Editing a nanobody against a DUF739 family protein

The target was a DUF739 family protein from Dialister invisus.

Target sequence: MVNLKKLNQSIIQSGVKKEYIAKELGITSQALYNKLKGKVEFKVSEVYNISKILRLTQEDITSIFFTQNVEFKSTKKVR

Starting nanobody, numbered sequentially along the chain: DVQLQASGGGSVQAGGSLRLSCVASQNISHFILLGWYRQVPGSQRERVALIWDDVIIYAGSVEGRFTISRDNAKNSIYLQMNNLKPEDSAVYYCRAADDDSYWGQGTQVTVSS

Structure prediction before any mutation:
Amino acid sequence: MVNLKKLNQSIIQSGVKKEYIAKELGITSQALYNKLKGKVEFKVSEVYNISKILRLTQEDITSIFFTQNVEFKSTKKVR
Amino acid sequence: DVQLQASGGGSVQAGGSLRLSCVASQNISHFILLGWYRQVPGSQRERVALIWDDVIIYAGSVEGRFTISRDNAKNSIYLQMNNLKPEDSAVYYCRAADDDSYWGQGTQVTVSS
């Protein structure tokens, strides 16, 4: 479950235009709008890319995209 | 199209251990999300343990008892479940996702008190 309220607030705070986000995700502006309204789910790849565009911390990613009560552990990437 | 096959479920007494395995039909190194979810009848499927890129996230209820891992050479994802409790009883599902989301069929875990 995505916290859409917090996601939209993060976009506003970042100053990044929604048109730019849609372009970087490879989707139309209408498609992004539908996802931000909760009509269509974000793909996992889109969550990854929008997190990078908005420069979200791991805490932000967890609170926006992984809204269950989970403890976060960091681990080095396995190649 | 990716096929995921989950196994390792069963019945154990409380305090026991089980190890779940999920074998993919192809290489898993490119997936952004790998993980385990569980579901009890009448409830939503809940996240148990995830590998999100290079970060591991556990549900609070399993922290310190469950360990997720992966073996890219075997196209496999594992869940080591220790100190099992009756509330851990559920059907467990593995997932791999990037642009598309693939789910394994469930494996039943039953923990007797």

All structures and effects on binding described here were predicted by computer, and none was measured.

Round 1 made the edit D99E in the nanobody's CDR3, where D99 formed a hydrogen bond with target S45. Predicted binding was essentially unchanged. E99 made the same bond, suggesting that either length of acidic side chain could reach the serine. The starting design remained the reference for comparison.

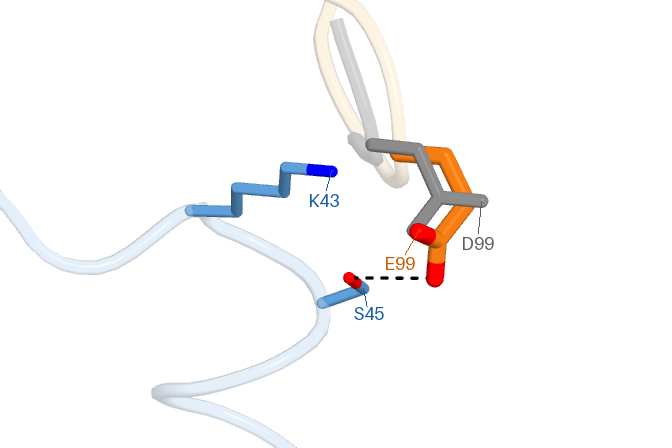
D99E near target K43 and S45, with the old side chain in gray, the new one in orange and target residues in blue. Only one of the repeated predictions is pictured each time, with dashes for its possible hydrogen bonds; the text goes by what most predictions agree on, which may be fewer bonds.

Round 2 tried W52F in CDR2. The tryptophan lay against a largely hydrophobic patch formed by target V44, V47, Y48, I61 and F66. The edit was predicted to strengthen binding, and this design became the reference. F52 touched the same residues, while the pose shifted and nanobody framework residue R47 gained a hydrogen bond to the backbone of target T67. The smaller ring may have let the nanobody settle more comfortably on the patch.

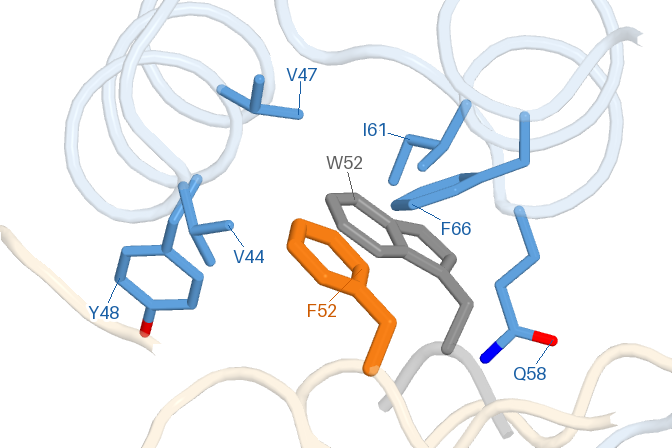
W52F among target V44, V47, Y48, Q58, I61 and F66.

In round 3, D53L replaced a CDR2 aspartate that rested against target Y48. This was predicted to diminish binding sharply. L53 still met Y48, but the pose moved and nanobody F52 lost touch with target V44. A hydrophobic residue can look like a natural partner for tyrosine, yet the aspartate may have helped shape the loop that presented F52.

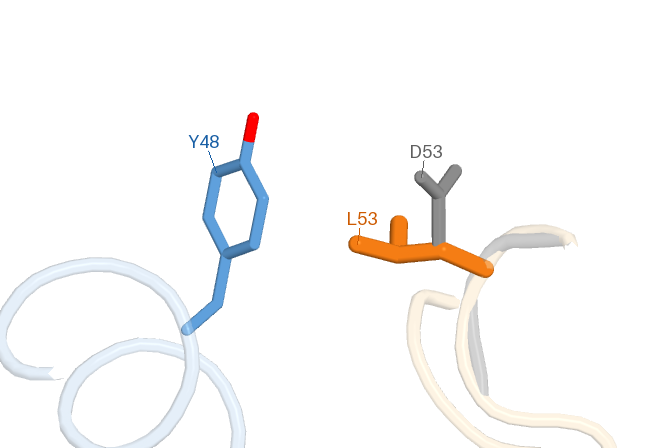
D53L beside target Y48, with the old binder laid onto the new pose.

Round 4 tested F52H, changing the nanobody ring that covered target V44, V47, Y48, I61 and F66. Binding was predicted to weaken greatly, and the variant could not be placed on the target with confidence. Histidine is smaller and more polar than phenylalanine, and was probably a poor match for this nonpolar surface.

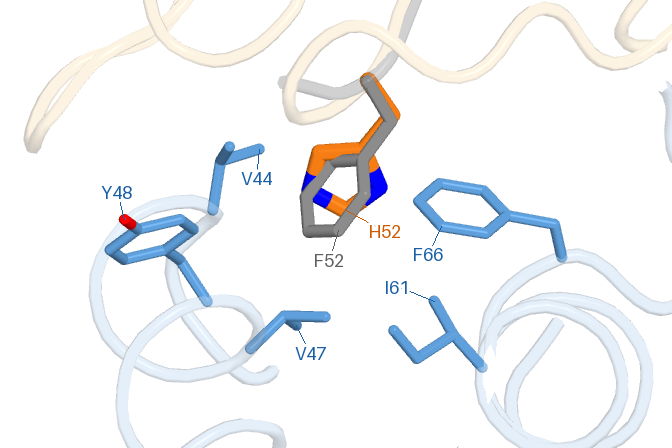
F52H with target V44, V47, Y48, I61 and F66, the variant laid onto the earlier design's pose.

Round 5 paired I32M in CDR1 with D99Y. I32 had contacted target V44, S45 and Y48, and D99 had bonded to S45. Together the edits were predicted to weaken binding. M32 no longer reached V44, and Y99 leaned on S45 without a hydrogen bond. Nanobody F52 and D98 also lost their contacts with V44, and R47 its bond to target T67. The fit around V44 seemed to have loosened, though neither edit could be singled out.

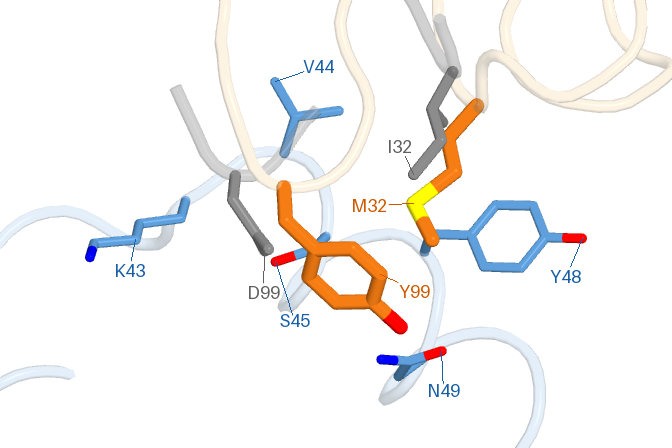
I32M and D99Y near target K43, V44, S45, Y48 and N49.

Round 6 introduced V55D in CDR2, where the valine touched target Q58. The edit was predicted to leave binding about the same, and the reference was retained. D55 stayed against Q58, although nanobody F52 lost its contact with target V44. Tolerance of a charge suggested that position 55 was partly exposed to solvent.

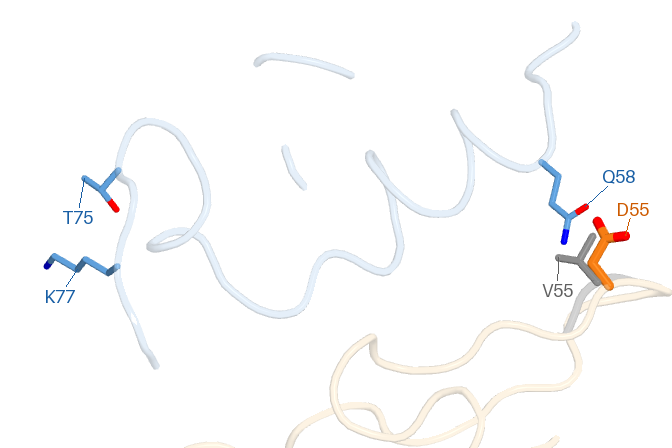
V55D near target Q58, T75 and K77.

Round 7 combined I56D in CDR2 with A97W in CDR3. In the reference, I56 had no consistent target contact, while A97 sat against target V44. The pair was predicted to diminish binding severely. D56 also lacked a steady partner, and W97 still touched V44. Nanobody D99 gained a bond to the backbone of target S45, but D98 lost its backbone hydrogen bonds to V44 and S45, and F52 lost V44. Crowding by the tryptophan was a plausible cause, although it was not tested alone.

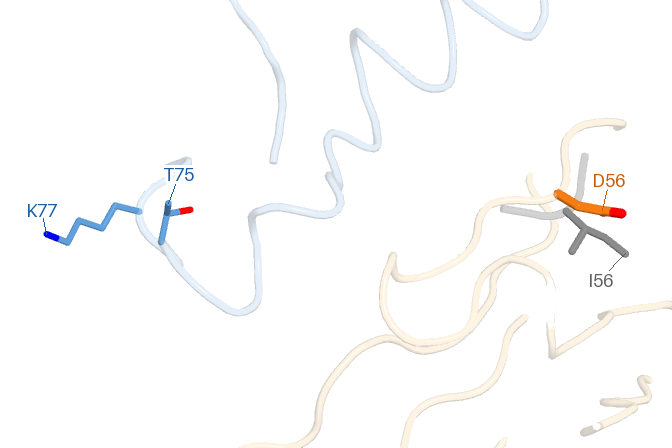
I56D near target T75 and K77.

Round 8 brought I32Y and D99R, replacing the nanobody isoleucine on target V44, S45 and Y48 and the aspartate bonded to S45. A large loss of binding was predicted. Y32 kept S45 and Y48 but missed V44, R99 only grazed target K43 and S45, and nanobody D98 lost its backbone bond to V44. The bulky ring, the positive charge near a lysine, or both could have been responsible.

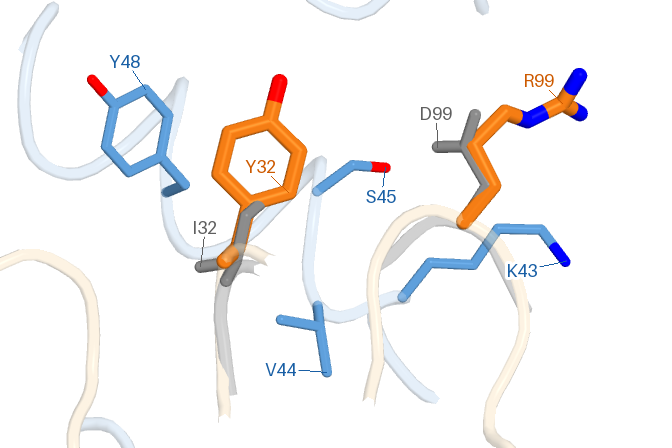
I32Y and D99R near target K43, V44, S45 and Y48.

In round 9, A97G removed the CDR3 methyl group that touched target V44. This was predicted to weaken binding. G97 made no lasting target contact, and the bond from nanobody R47 to target T67 disappeared. Even a methyl group appeared to provide useful packing here, and glycine may also have made the loop more flexible.

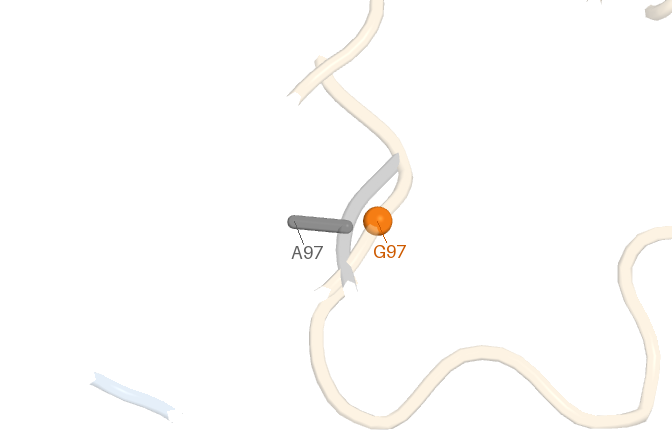
A97G, with the old binder laid onto the new pose and no target residue close enough to be drawn.

Round 10 made L33P in CDR1, where the leucine contacted both target V44 and F66. The edit was predicted to diminish binding greatly, and no reliable pose emerged. Proline has less reach than leucine, restricts the backbone and lacks an amide hydrogen, so it could have disturbed both the packing and the local fold.

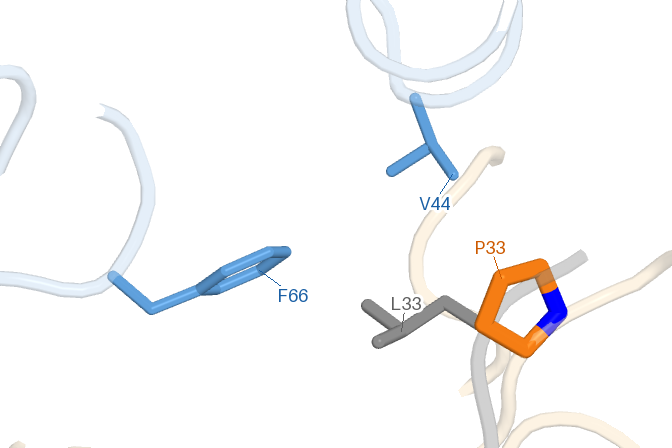
L33P with target V44 and F66, the variant laid onto the earlier design's pose.

Round 11 joined F52A with I56N in CDR2. F52 covered the target's hydrophobic patch from V44 to F66, whereas I56 had no steady partner. The combination was predicted to weaken binding drastically, leaving the pose uncertain. Loss of the aromatic ring was the likelier cause, given the histidine result in round 4, but a contribution from N56 could not be excluded.

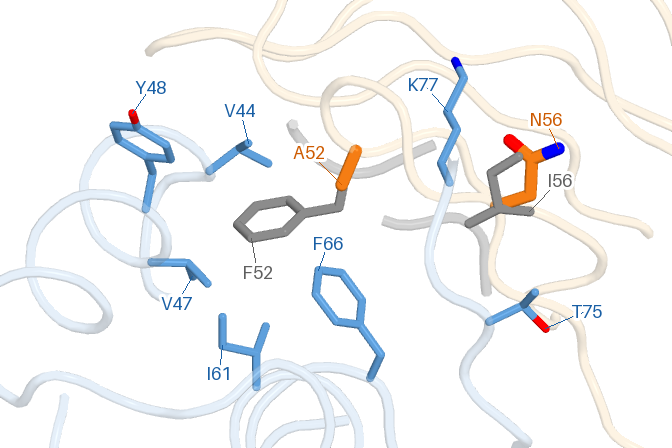
F52A and I56N with target V44, V47, Y48, I61, F66, T75 and K77, the variant laid onto the earlier design's pose.

Round 12 tried I51E and I56S, changing two CDR2 residues that made no consistent contact with the target. The predicted effect on binding was negligible, so the reference stayed. The pose shifted, but neither new side chain found a steady partner. These positions seemed to contribute little directly to the interface.

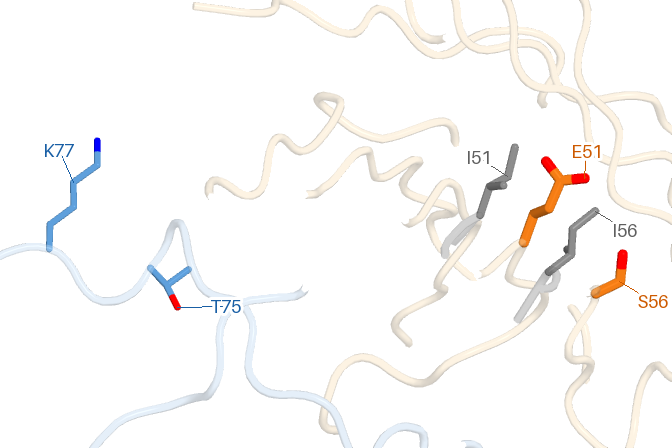
I56S and I51E, with target T75 and K77.

Round 13 tested F52Y with A59G, both in CDR2. F52 lay on target V44, V47, Y48, I61 and F66, and A59 merely brushed target Q68. These edits were predicted to diminish binding sharply. In a shifted pose, Y52 lost V44 and Y48, G59 had no stable contact, and nanobody R47 lost its bond to target T67. The added hydroxyl may have fitted the patch badly, though the glycine could also have unsettled the loop.

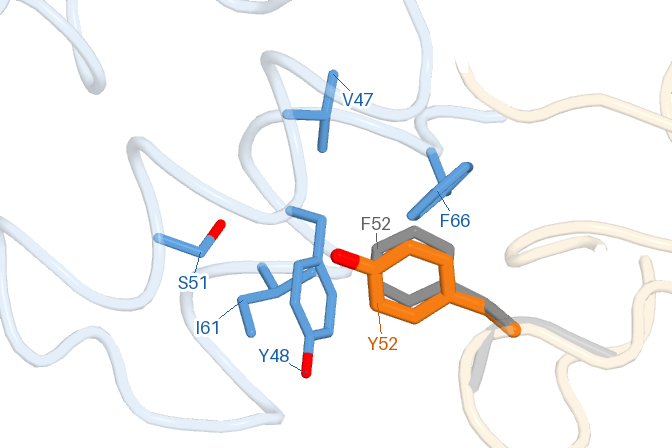
F52Y among target V47, Y48, S51, I61 and F66, with the old binder laid onto the new pose.

Round 14 made V55L, lengthening the CDR2 side chain that touched target Q58. The edit was predicted to boost binding and joined W52F in the new reference. L55 kept Q58 and also reached target I61. Since aspartate had been neutral here, the benefit probably came from extra nonpolar reach at a position that otherwise demanded little.

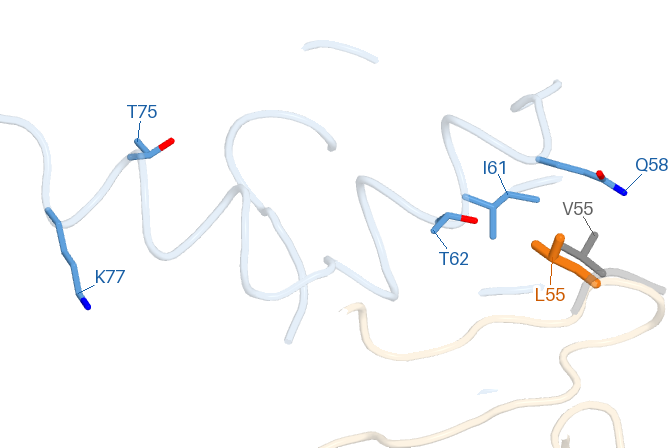
V55L near target Q58, I61, T62, T75 and K77.

Round 15 combined A59F in CDR2 with D98S in CDR3. A59 had no steady contact in this reference, and the backbone of D98 bonded to the backbones of target V44 and S45. The pair was predicted to strengthen binding, and both edits were carried forward. F59 packed against target F66, S98 kept only the S45 bond, and nanobody D54 gained a hydrogen bond to target Q58. The new aromatic contact was a plausible explanation, but the two edits were never separated.

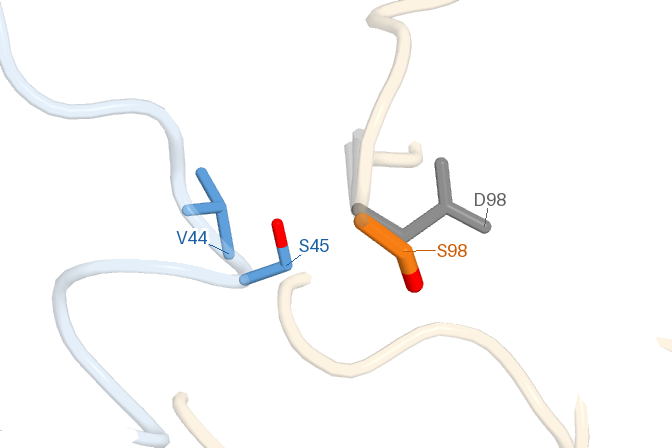
D98S beside target V44 and S45.

In round 16, D99L replaced the CDR3 aspartate bonded to target S45. Binding was predicted to weaken. L99 lay against target K43 and offered the serine no hydrogen bond. Together with the neutral glutamate edit, this suggested that the site preferred an acidic hydrogen bond acceptor, perhaps helped by the nearby lysine's charge.

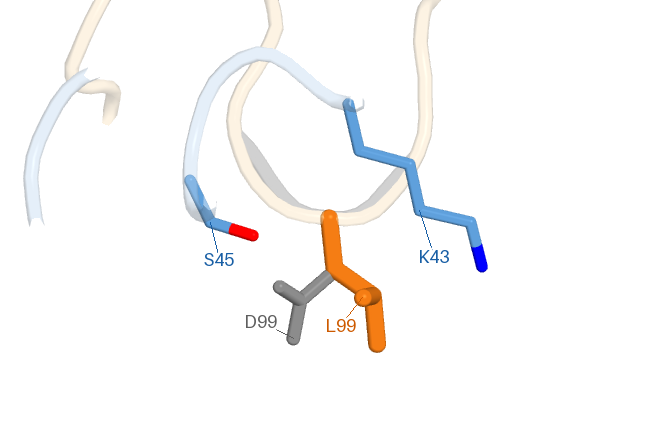
D99L near target K43 and S45.

Round 17 paired L33I in CDR1 with Y58P in CDR2. L33 touched target V44 and F66, and the backbone of Y58 bonded to target Q68. The edits were predicted to diminish binding greatly. I33 kept both partners, but P58 lost the bond and barely reached target T62. As the pose shifted, nanobody F52 and A97 lost V44, and D54 lost its bond to target Q58. New polar contacts, including a salt bridge from nanobody D53 to target K52, did not make up the difference. Proline may have distorted the backbone, although the isoleucine's share was unknown.

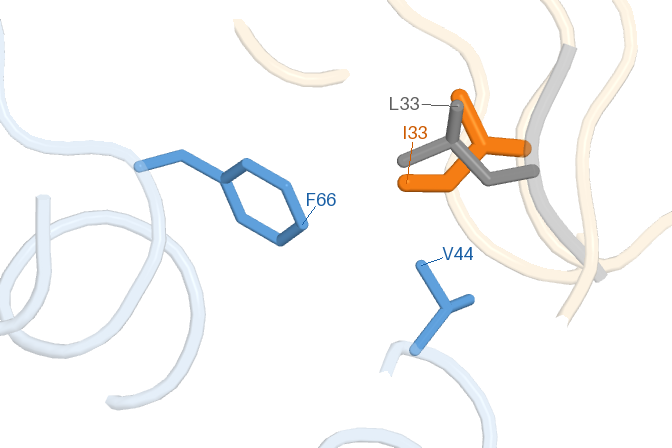
L33I beside target V44 and F66.

The best design overall came from round 15 and carried W52F, V55L, A59F and D98S. Its interface was modelled with confidence, and it was predicted to bind much more strongly than the starting nanobody.

Final sequence: DVQLQASGGGSVQAGGSLRLSCVASQNISHFILLGWYRQVPGSQRERVALIFDDLIIYFGSVEGRFTISRDNAKNSIYLQMNNLKPEDSAVYYCRAASDDSYWGQGTQVTVSS

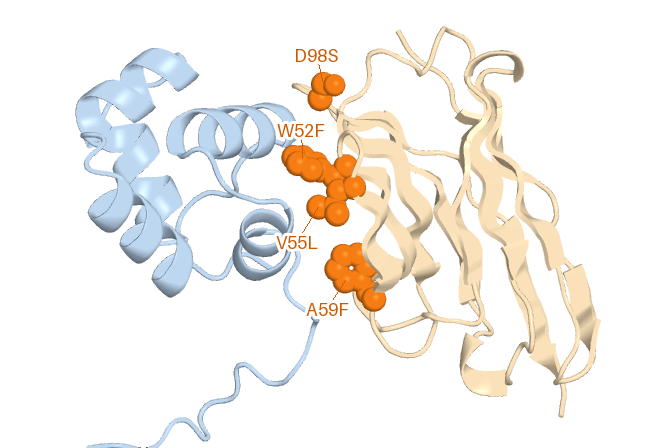
The final complex, with the target in pale blue, the binder in pale orange and side chains that differ from the start as orange spheres.

For this target, the predictions favored close nonpolar packing on V44, V47, Y48, I61 and F66. Nanobody position 52 covered that patch best with phenylalanine, followed by tryptophan. Around it, I32, L33 and the small A97 enclosed target V44, while L33, L50, I57 and F59 met target F66. Leucine was preferred at nanobody position 55, beside target Q58, although its contact with I61 did not persist in the final model.

At the edges, the predictions favored keeping aspartate at nanobody position 53 and an acidic side chain at 99, facing target S45. Further hydrogen bonds linked nanobody D54 to target Q58, R47 to T67, the backbone of S98 to S45, and the backbones of Y58 and G60 to Q68. Nanobody positions 51 and 56 tolerated the polar pair glutamate and serine.

The predictions argued against histidine at nanobody position 52, leucine at 53 or 99, proline at 33 and glycine at 97. Alanine or tyrosine at 52, methionine or tyrosine at 32, tryptophan at 97, tyrosine or arginine at 99 and proline at 58 were also suspect, though each was seen only alongside another edit.